# Fitting a minibinder to a HutD family protein

A leucine sits on a strand of our target, a HutD family protein from Burkholderiales, where helices of an 89-residue minibinder converge on it. Every structure and outcome here is computed, not measured.

Target: MTAVQFVRLADVAPTPWRNGGGSTRELLAWPNAERWALRLSVAEIERDGPFSSFHGIDRWFAVIDGAGVELRFGSADRIRSVRRGDEVLQFDGGIAPACRLLDGPTQDLNLMLARGRGGLQRLQPSEPLLLRAPLKAVYVADAAVLHRAGAAPQPLVAGSLAWSDAAAGELWTIEAAPGARAWSVAYEPEVEKKK

Starting binder: DDDDDEFAEAIAEAIMGLMFGDPEDAVKELLELLRQSKNPKFQRVARKSGVDNVAELIDDLLEELDEEGLLDEFLEALRRARRRRRRRR

Co-folded model of the target and the binder:
Amino acid sequence: MTAVQFVRLADVAPTPWRNGGGSTRELLAWPNAERWALRLSVAEIERDGPFSSFHGIDRWFAVIDGAGVELRFGSADRIRSVRRGDEVLQFDGGIAPACRLLDGPTQDLNLMLARGRGGLQRLQPSEPLLLRAPLKAVYVADAAVLHRAGAAPQPLVAGSLAWSDAAAGELWTIEAAPGARAWSVAYEPEVEKKK
Amino acid sequence: DDDDDEFAEAIAEAIMGLMFGDPEDAVKELLELLRQSKNPKFQRVARKSGVDNVAELIDDLLEELDEEGLLDEFLEALRRARRRRRRRR
Repeated sequence: MTAVQFVRLADVAPTPWRNGGGSTRELLAWPNAERWALRLSVAEIERDGPFSSFHGIDRWFAVIDGAGVELRFGSADRIRSVRRGDEVLQFDGGIAPACRLLDGPTQDLNLMLARGRGGLQRLQPSEPLLLRAPLKAVYVADAAVLHRAGAAPQPLVAGSLAWSDAAAGELWTIEAAPGARAWSVAYEPEVEKKK
Repeated sequence: DDDDDEFAEAIAEAIMGLMFGDPEDAVKELLELLRQSKNPKFQRVARKSGVDNVAELIDDLLEELDEEGLLDEFLEALRRARRRRRRRR
């Protein structure tokens, strides 16, 4: 049976931003925090302000709670609103948007990939989930029960990440009330050319 | 093919047993379905895996379903089986 690791958001200390405009809790930095290829985090955005620029990094953004944000990309005119319940927004992390809060603070889910391929997708609770990527994860913002084929059910408190970097394909179901907020991560690491 | 549809439905029902039912019975059912398949590639999945390594069995099954072009049909069958099980409780 492949091992699944669990992270509770409440157990992760927030890192305040230097400008005081919010904080970030890092749920996962793979393979490690110093040279991560994948980073998954929850941010609290308290004030308007620009996102940080991450050259060469693909980024996914979703609103977990709060009214949402308006993101302005570049000098011109590309404006995207992202609200609670919207599909995940993917963008080039090197193009850091200006962020305006629509109405009060937000809690937000962020995936960043420096190398490899993958993404973040919103889940429909209680539907079977096919997880074939070498690194796989689910984040639940609401209480749920994780069912894996061949394993005992695992209760998940609100604000839980379940993840595995075992390559084997798996079948999961996140049993939760309708409307429960959950996302999956699928990630294929880049093969190292040289050691 | 109607045989492929019936196979996908039967496999999906066995998987529901692995998630929500008696896993020992579900593994035996899954292996028997694979052994009785007319496709020798699925028979090979059953021979390669045993009851004590369910993760490997699932991984091999998913790989073979994909190679045979049945993965989408299987996923739809799995969704239907999940709905049936939720209705029955």

That leucine is the target's L171. Target residues in the text are numbered above 100, and binder residues below. Each candidate adds mutations to the template, the best binder so far.

## V54Y+I58L

Problem: Does V54Y+I58L weaken predicted binding?

Solution: Yes, greatly. Both helix 4 positions previously only grazed the target. Y54 now rests on G150 and L58 on E170 and L171, but the binder's I15 and L62 lose L171. The new side chains may crowd out their neighbours.

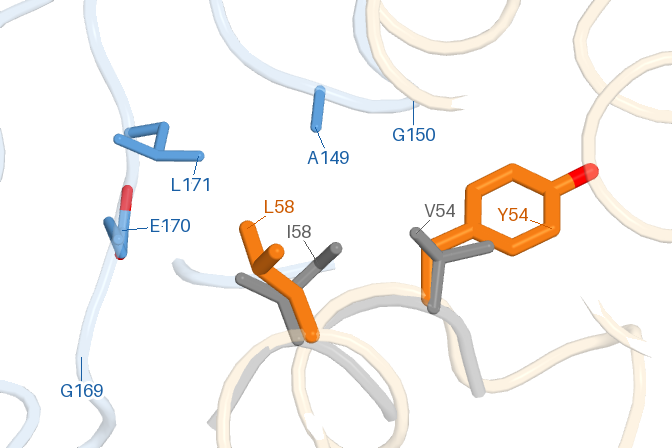
V54Y+I58L near target A149, G150 and L171, with old side chains gray, new ones orange and target residues blue. Each close-up shows one of several predicted models, with close polar atoms joined by dashes; only those that persist from model to model count as bonds in the text.

## V54I+L75W

Problem: Is V54I+L75W bad news for predicted binding?

Solution: Yes, very: no reliable complex emerges. V54 only brushed the target's A149 and G150, and L75, on helix 5, had no steady partner. Both grow, so crowding is plausible.

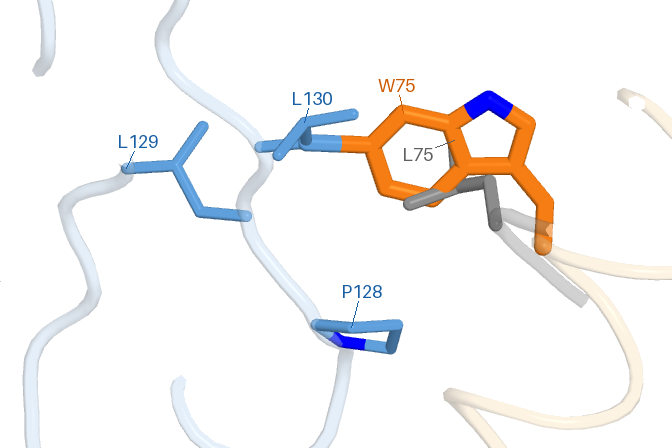
L75W beside target P128, L129 and L130.

## D59N+L78R

Problem: Is the effect of D59N+L78R on predicted affinity positive, negative or null?

Solution: Strongly negative, with placement uncertain. D59 touched the target's A168 and hydrogen-bonded to the G169 backbone, while L78 lay against P128. Removing one charge and adding another at a nonpolar contact could each hurt.

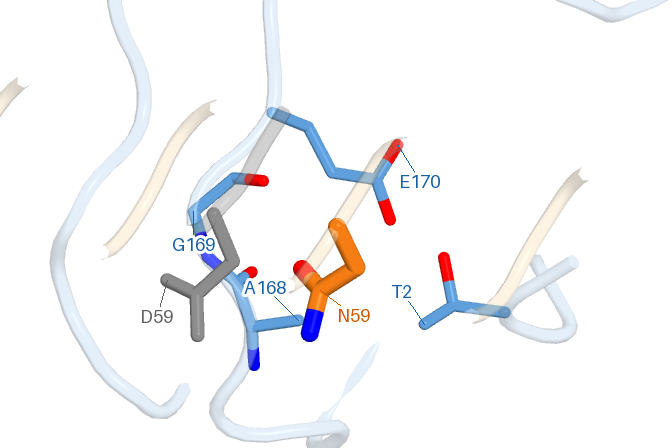
D59N, laid onto the template's pose, near target A168 and G169.

## L62F+L78M

Problem: Does L62F+L78M weaken modelled binding?

Solution: Yes, sharply, and the binder finds no dependable position. L62 nestled against the target's L130, G169 and L171, and L78 against P128. Both replacements are hydrophobic, so shape is the likelier problem.

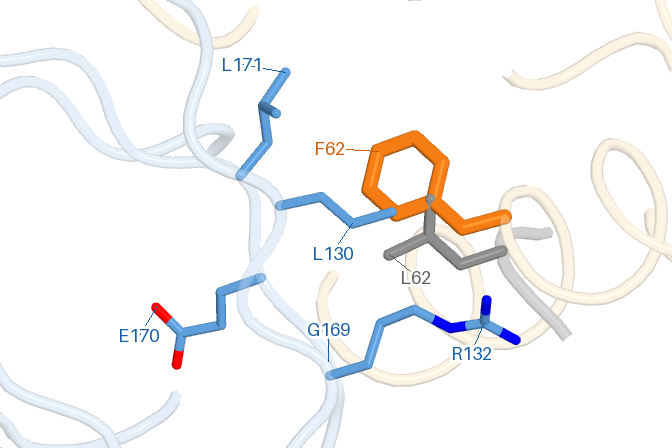
L62F among target L130, G169 and L171.

## L62F+E63Q

Problem: Is L62F+E63Q bad news for predicted binding?

Solution: Yes, binding suffers badly, again without a trustworthy pose. E63 hardly reached the target's R132. The recurring F62 is the natural suspect, its ring perhaps too large for the space by L130.

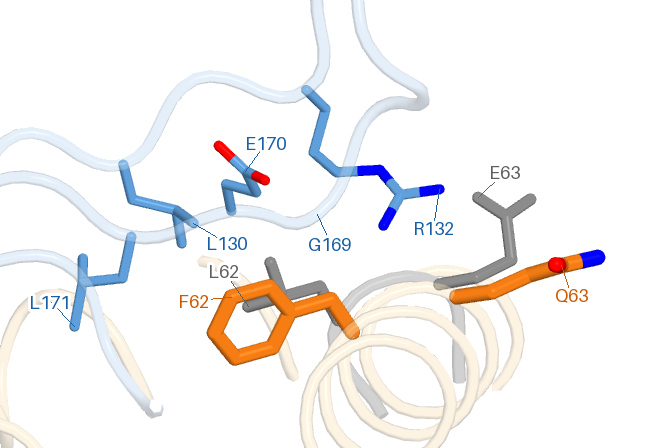
L62F+E63Q near target L130, R132 and L171.

## D59E+L78I

Problem: Is the computed effect of D59E+L78I positive, negative or null?

Solution: Strongly negative, and the pose is unresolved. Glutamate's extra length could disrupt the bond to the target's G169, or isoleucine's branching could spoil the fit against P128.

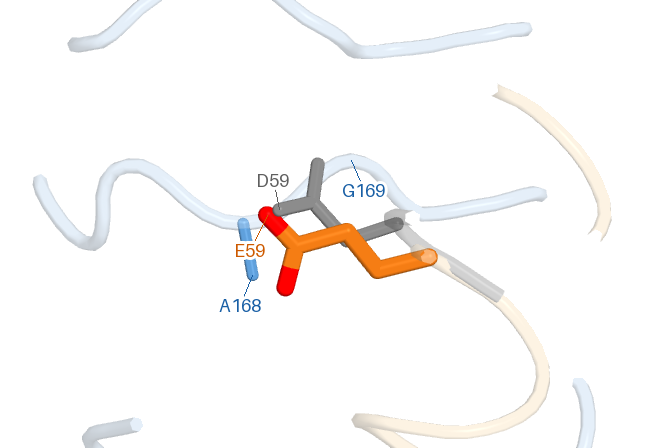
D59E beside target A168 and G169.

## F20N+I58P

Problem: Does F20N+I58P weaken predicted binding?

Solution: Yes, severely, leaving no credible arrangement. Asparagine removes the helix 1 ring that covered the target's H147 and T173, and proline probably distorts helix 4. The starting binder remains the template.

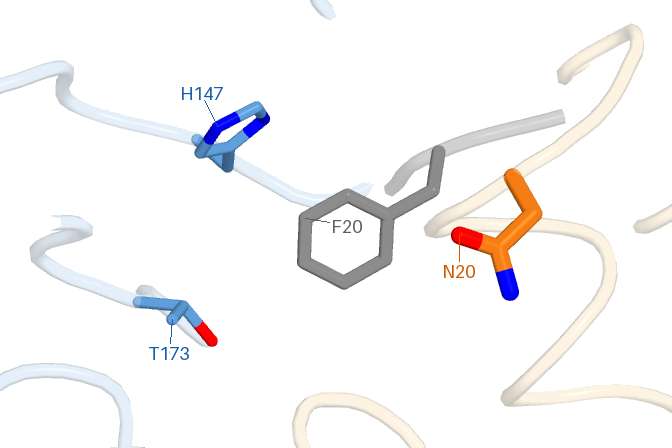
F20N, laid onto the template's pose, near target H147 and T173.

## L62V+R82I

Problem: Is L62V+R82I bad news for predicted binding?

Solution: No, good news: binding rises, and this becomes the template. The smaller V62 keeps the target's L130, gives up G169 and L171, and meets R132. On helix 5, I82 trades arginine's hydrogen bond to the S126 backbone for packing against S126 and T173, while retaining P128. The binder's R79 also gains a salt bridge to E127. Compact side chains may seat the helices better, though neither mutation can claim sole credit.

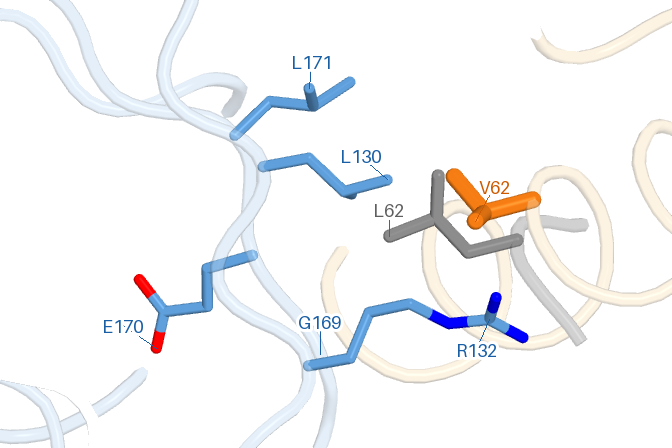
L62V among target L130, R132 and L171.

## I58V+L75M

Problem: Is the effect of I58V+L75M on predicted affinity positive, negative or null?

Solution: Positive, so both mutations join the template. V58 releases the target's A149 but keeps L171. Where L75 reached only L130, M75 spans P128, L130 and L171. Flexible methionine plausibly follows this nonpolar surface, although the valine may contribute too.

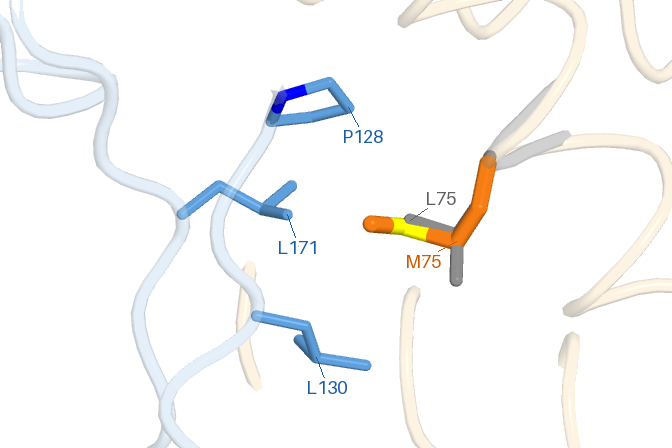
L75M against target P128, L130 and L171.

## L18I+L71W

Problem: Does L18I+L71W weaken modelled binding?

Solution: Yes, greatly. On helix 1, I18 keeps the target's A149 but loses the backbone hydrogen bond to G150. On helix 5, W71 still touches L130, yet the binder's M75 loses L130 and L171, possibly displaced by the large ring.

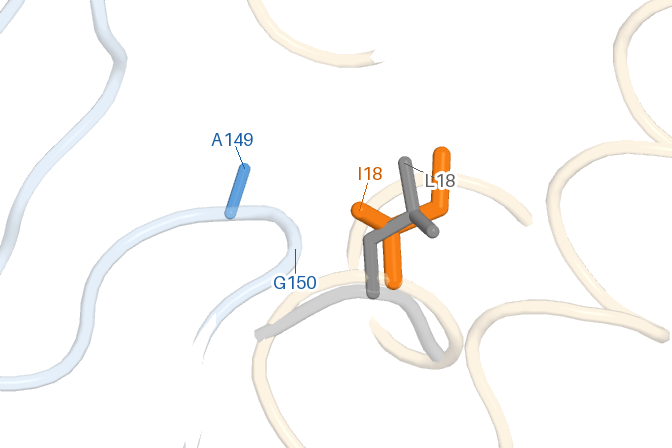
L18I beside target A149 and G150.

## L18M+M19L

Problem: Is L18M+M19L bad news for predicted binding?

Solution: No, it is about neutral, and the template stays. M18 preserves the contact with the target's A149 and the bond to G150. L19 keeps A149 and W172, exchanging T173 for H147 and R148, with a backbone hydrogen bond involving H147. These contacts seem roughly equivalent.

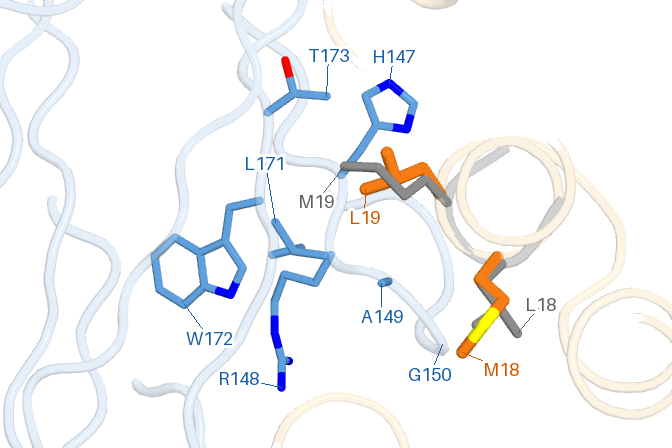
L18M+M19L along target H147, A149, G150 and W172.

## R79V+R85P

Problem: Is the computed effect of R79V+R85P positive, negative or null?

Solution: Negative. V79 keeps the target's P128 but cannot pair with E127, and P85 forfeits the salt bridge to E175. The binder's R83 loses E127 too. Lost charge pairing is a likely cause, and proline may also disturb helix 5.

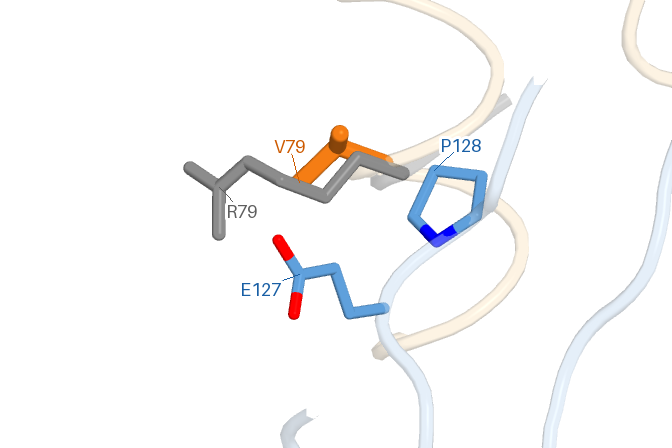
R79V beside target E127 and P128.

## L18A+L78F

Problem: Does L18A+L78F weaken predicted binding?

Solution: Yes, by a lot. A18 retains the backbone bond to the target's G150 but no longer reaches A149. F78 touches P128 and L171 as leucine did, while the binder's I15 loses L171. Too little bulk at 18, too much at 78, or both could explain it.

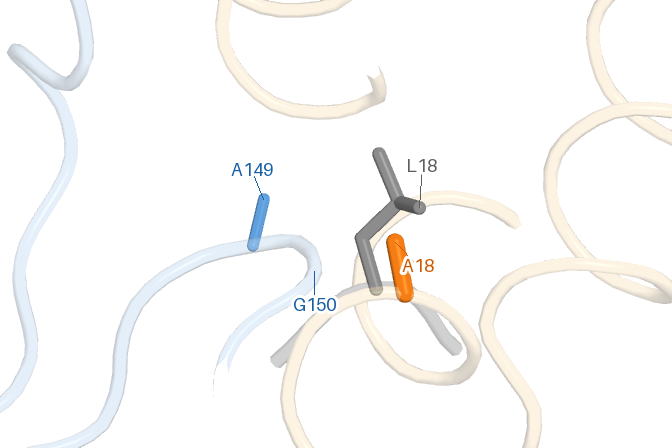
L18A beside target A149 and G150.

## L71W+R83E

Problem: Is L71W+R83E bad news for predicted binding?

Solution: Yes, binding suffers heavily. With W71 against the target's L130, the binder's M75 again loses L130 and L171, strengthening the case for crowding. E83 also replaces a salt bridge to E127 with a potentially repulsive charge.

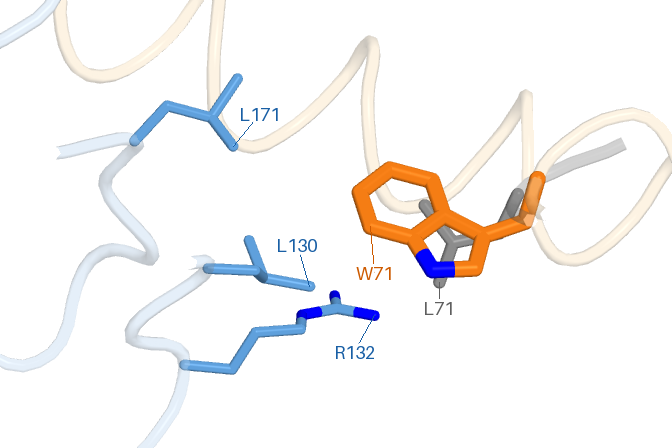
L71W near target L130, R132 and L171.

## D59E+M75R

Problem: Is the effect of D59E+M75R on predicted affinity positive, negative or null?

Solution: Negative. E59 touches the target's A168 and G169 but lacks aspartate's hydrogen bond. R75 merely skims the surface that methionine covered, probably because a charge suits those nonpolar residues poorly.

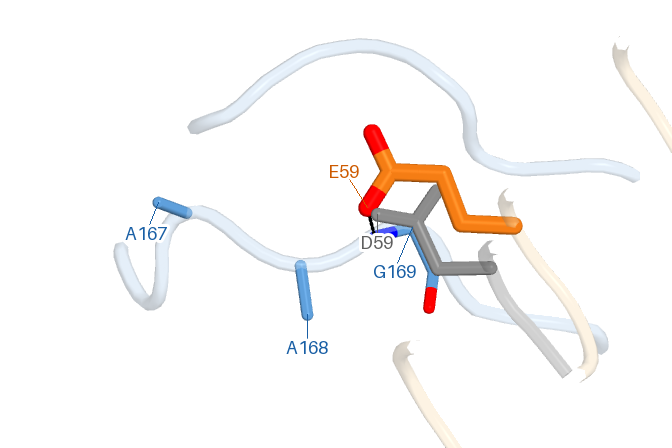
D59E beside target A167, A168 and G169.

## L71V+R86K

Problem: Does L71V+R86K weaken modelled binding?

Solution: No, binding looks about the same, and the template stays. V71 loosens the contact with the target's L130, K86 loosens that with S126, and the binder's R85 loses E175. The contacts do not explain why this costs so little.

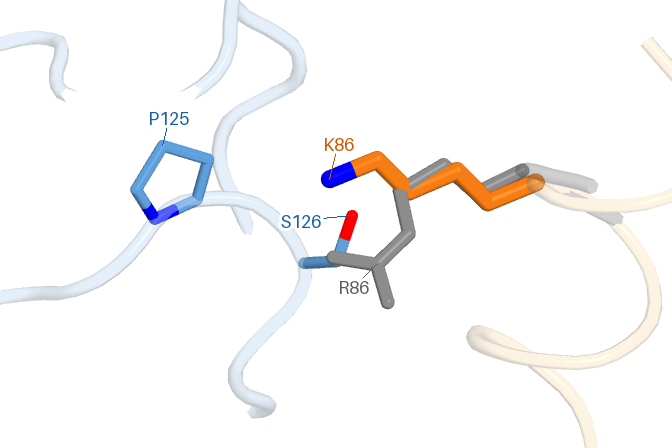
R86K near target P125 and S126.

## What this target wants

The best design carries I58V+L62V+L75M+R82I. It is predicted to bind far better than the start, with a confidently modelled interface.

Final binder: DDDDDEFAEAIAEAIMGLMFGDPEDAVKELLELLRQSKNPKFQRVARKSGVDNVAELVDDLVEELDEEGLLDEFMEALRRAIRRRRRRR

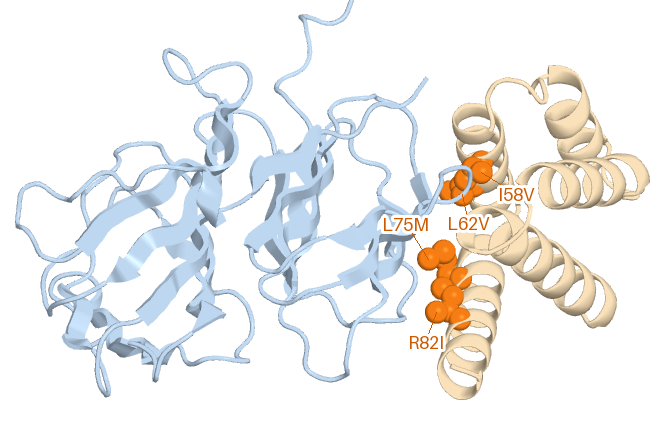
The final complex, with the target pale blue, the binder pale orange and side chains that differ from the start as orange spheres.

Mutations always came in pairs, so preferences at single positions are inferences. The predictions favor moderately sized hydrophobic side chains over the target's P128, L130 and L171: valine at binder positions 58 and 62, methionine at 75, leucine at 78 and isoleucine at 82, supported by I15, L71 and F74. On helix 1, they favor leucine or methionine at 18 and 19, against the target's A149, with the backbone bond to G150 intact and F20 covering H147 and T173.

Around that core, the favored design keeps D59 bonded to the target's G169 backbone, D66 paired with R132, and R79 and R83 paired with E127. The binder's R85 bridge to E175 looks more dispensable.

The predictions argue against new aromatic bulk at binder positions 54, 62, 71, 75 and 78, arginine on the nonpolar patch, an acid facing the target's E127, and proline within the contacting helices.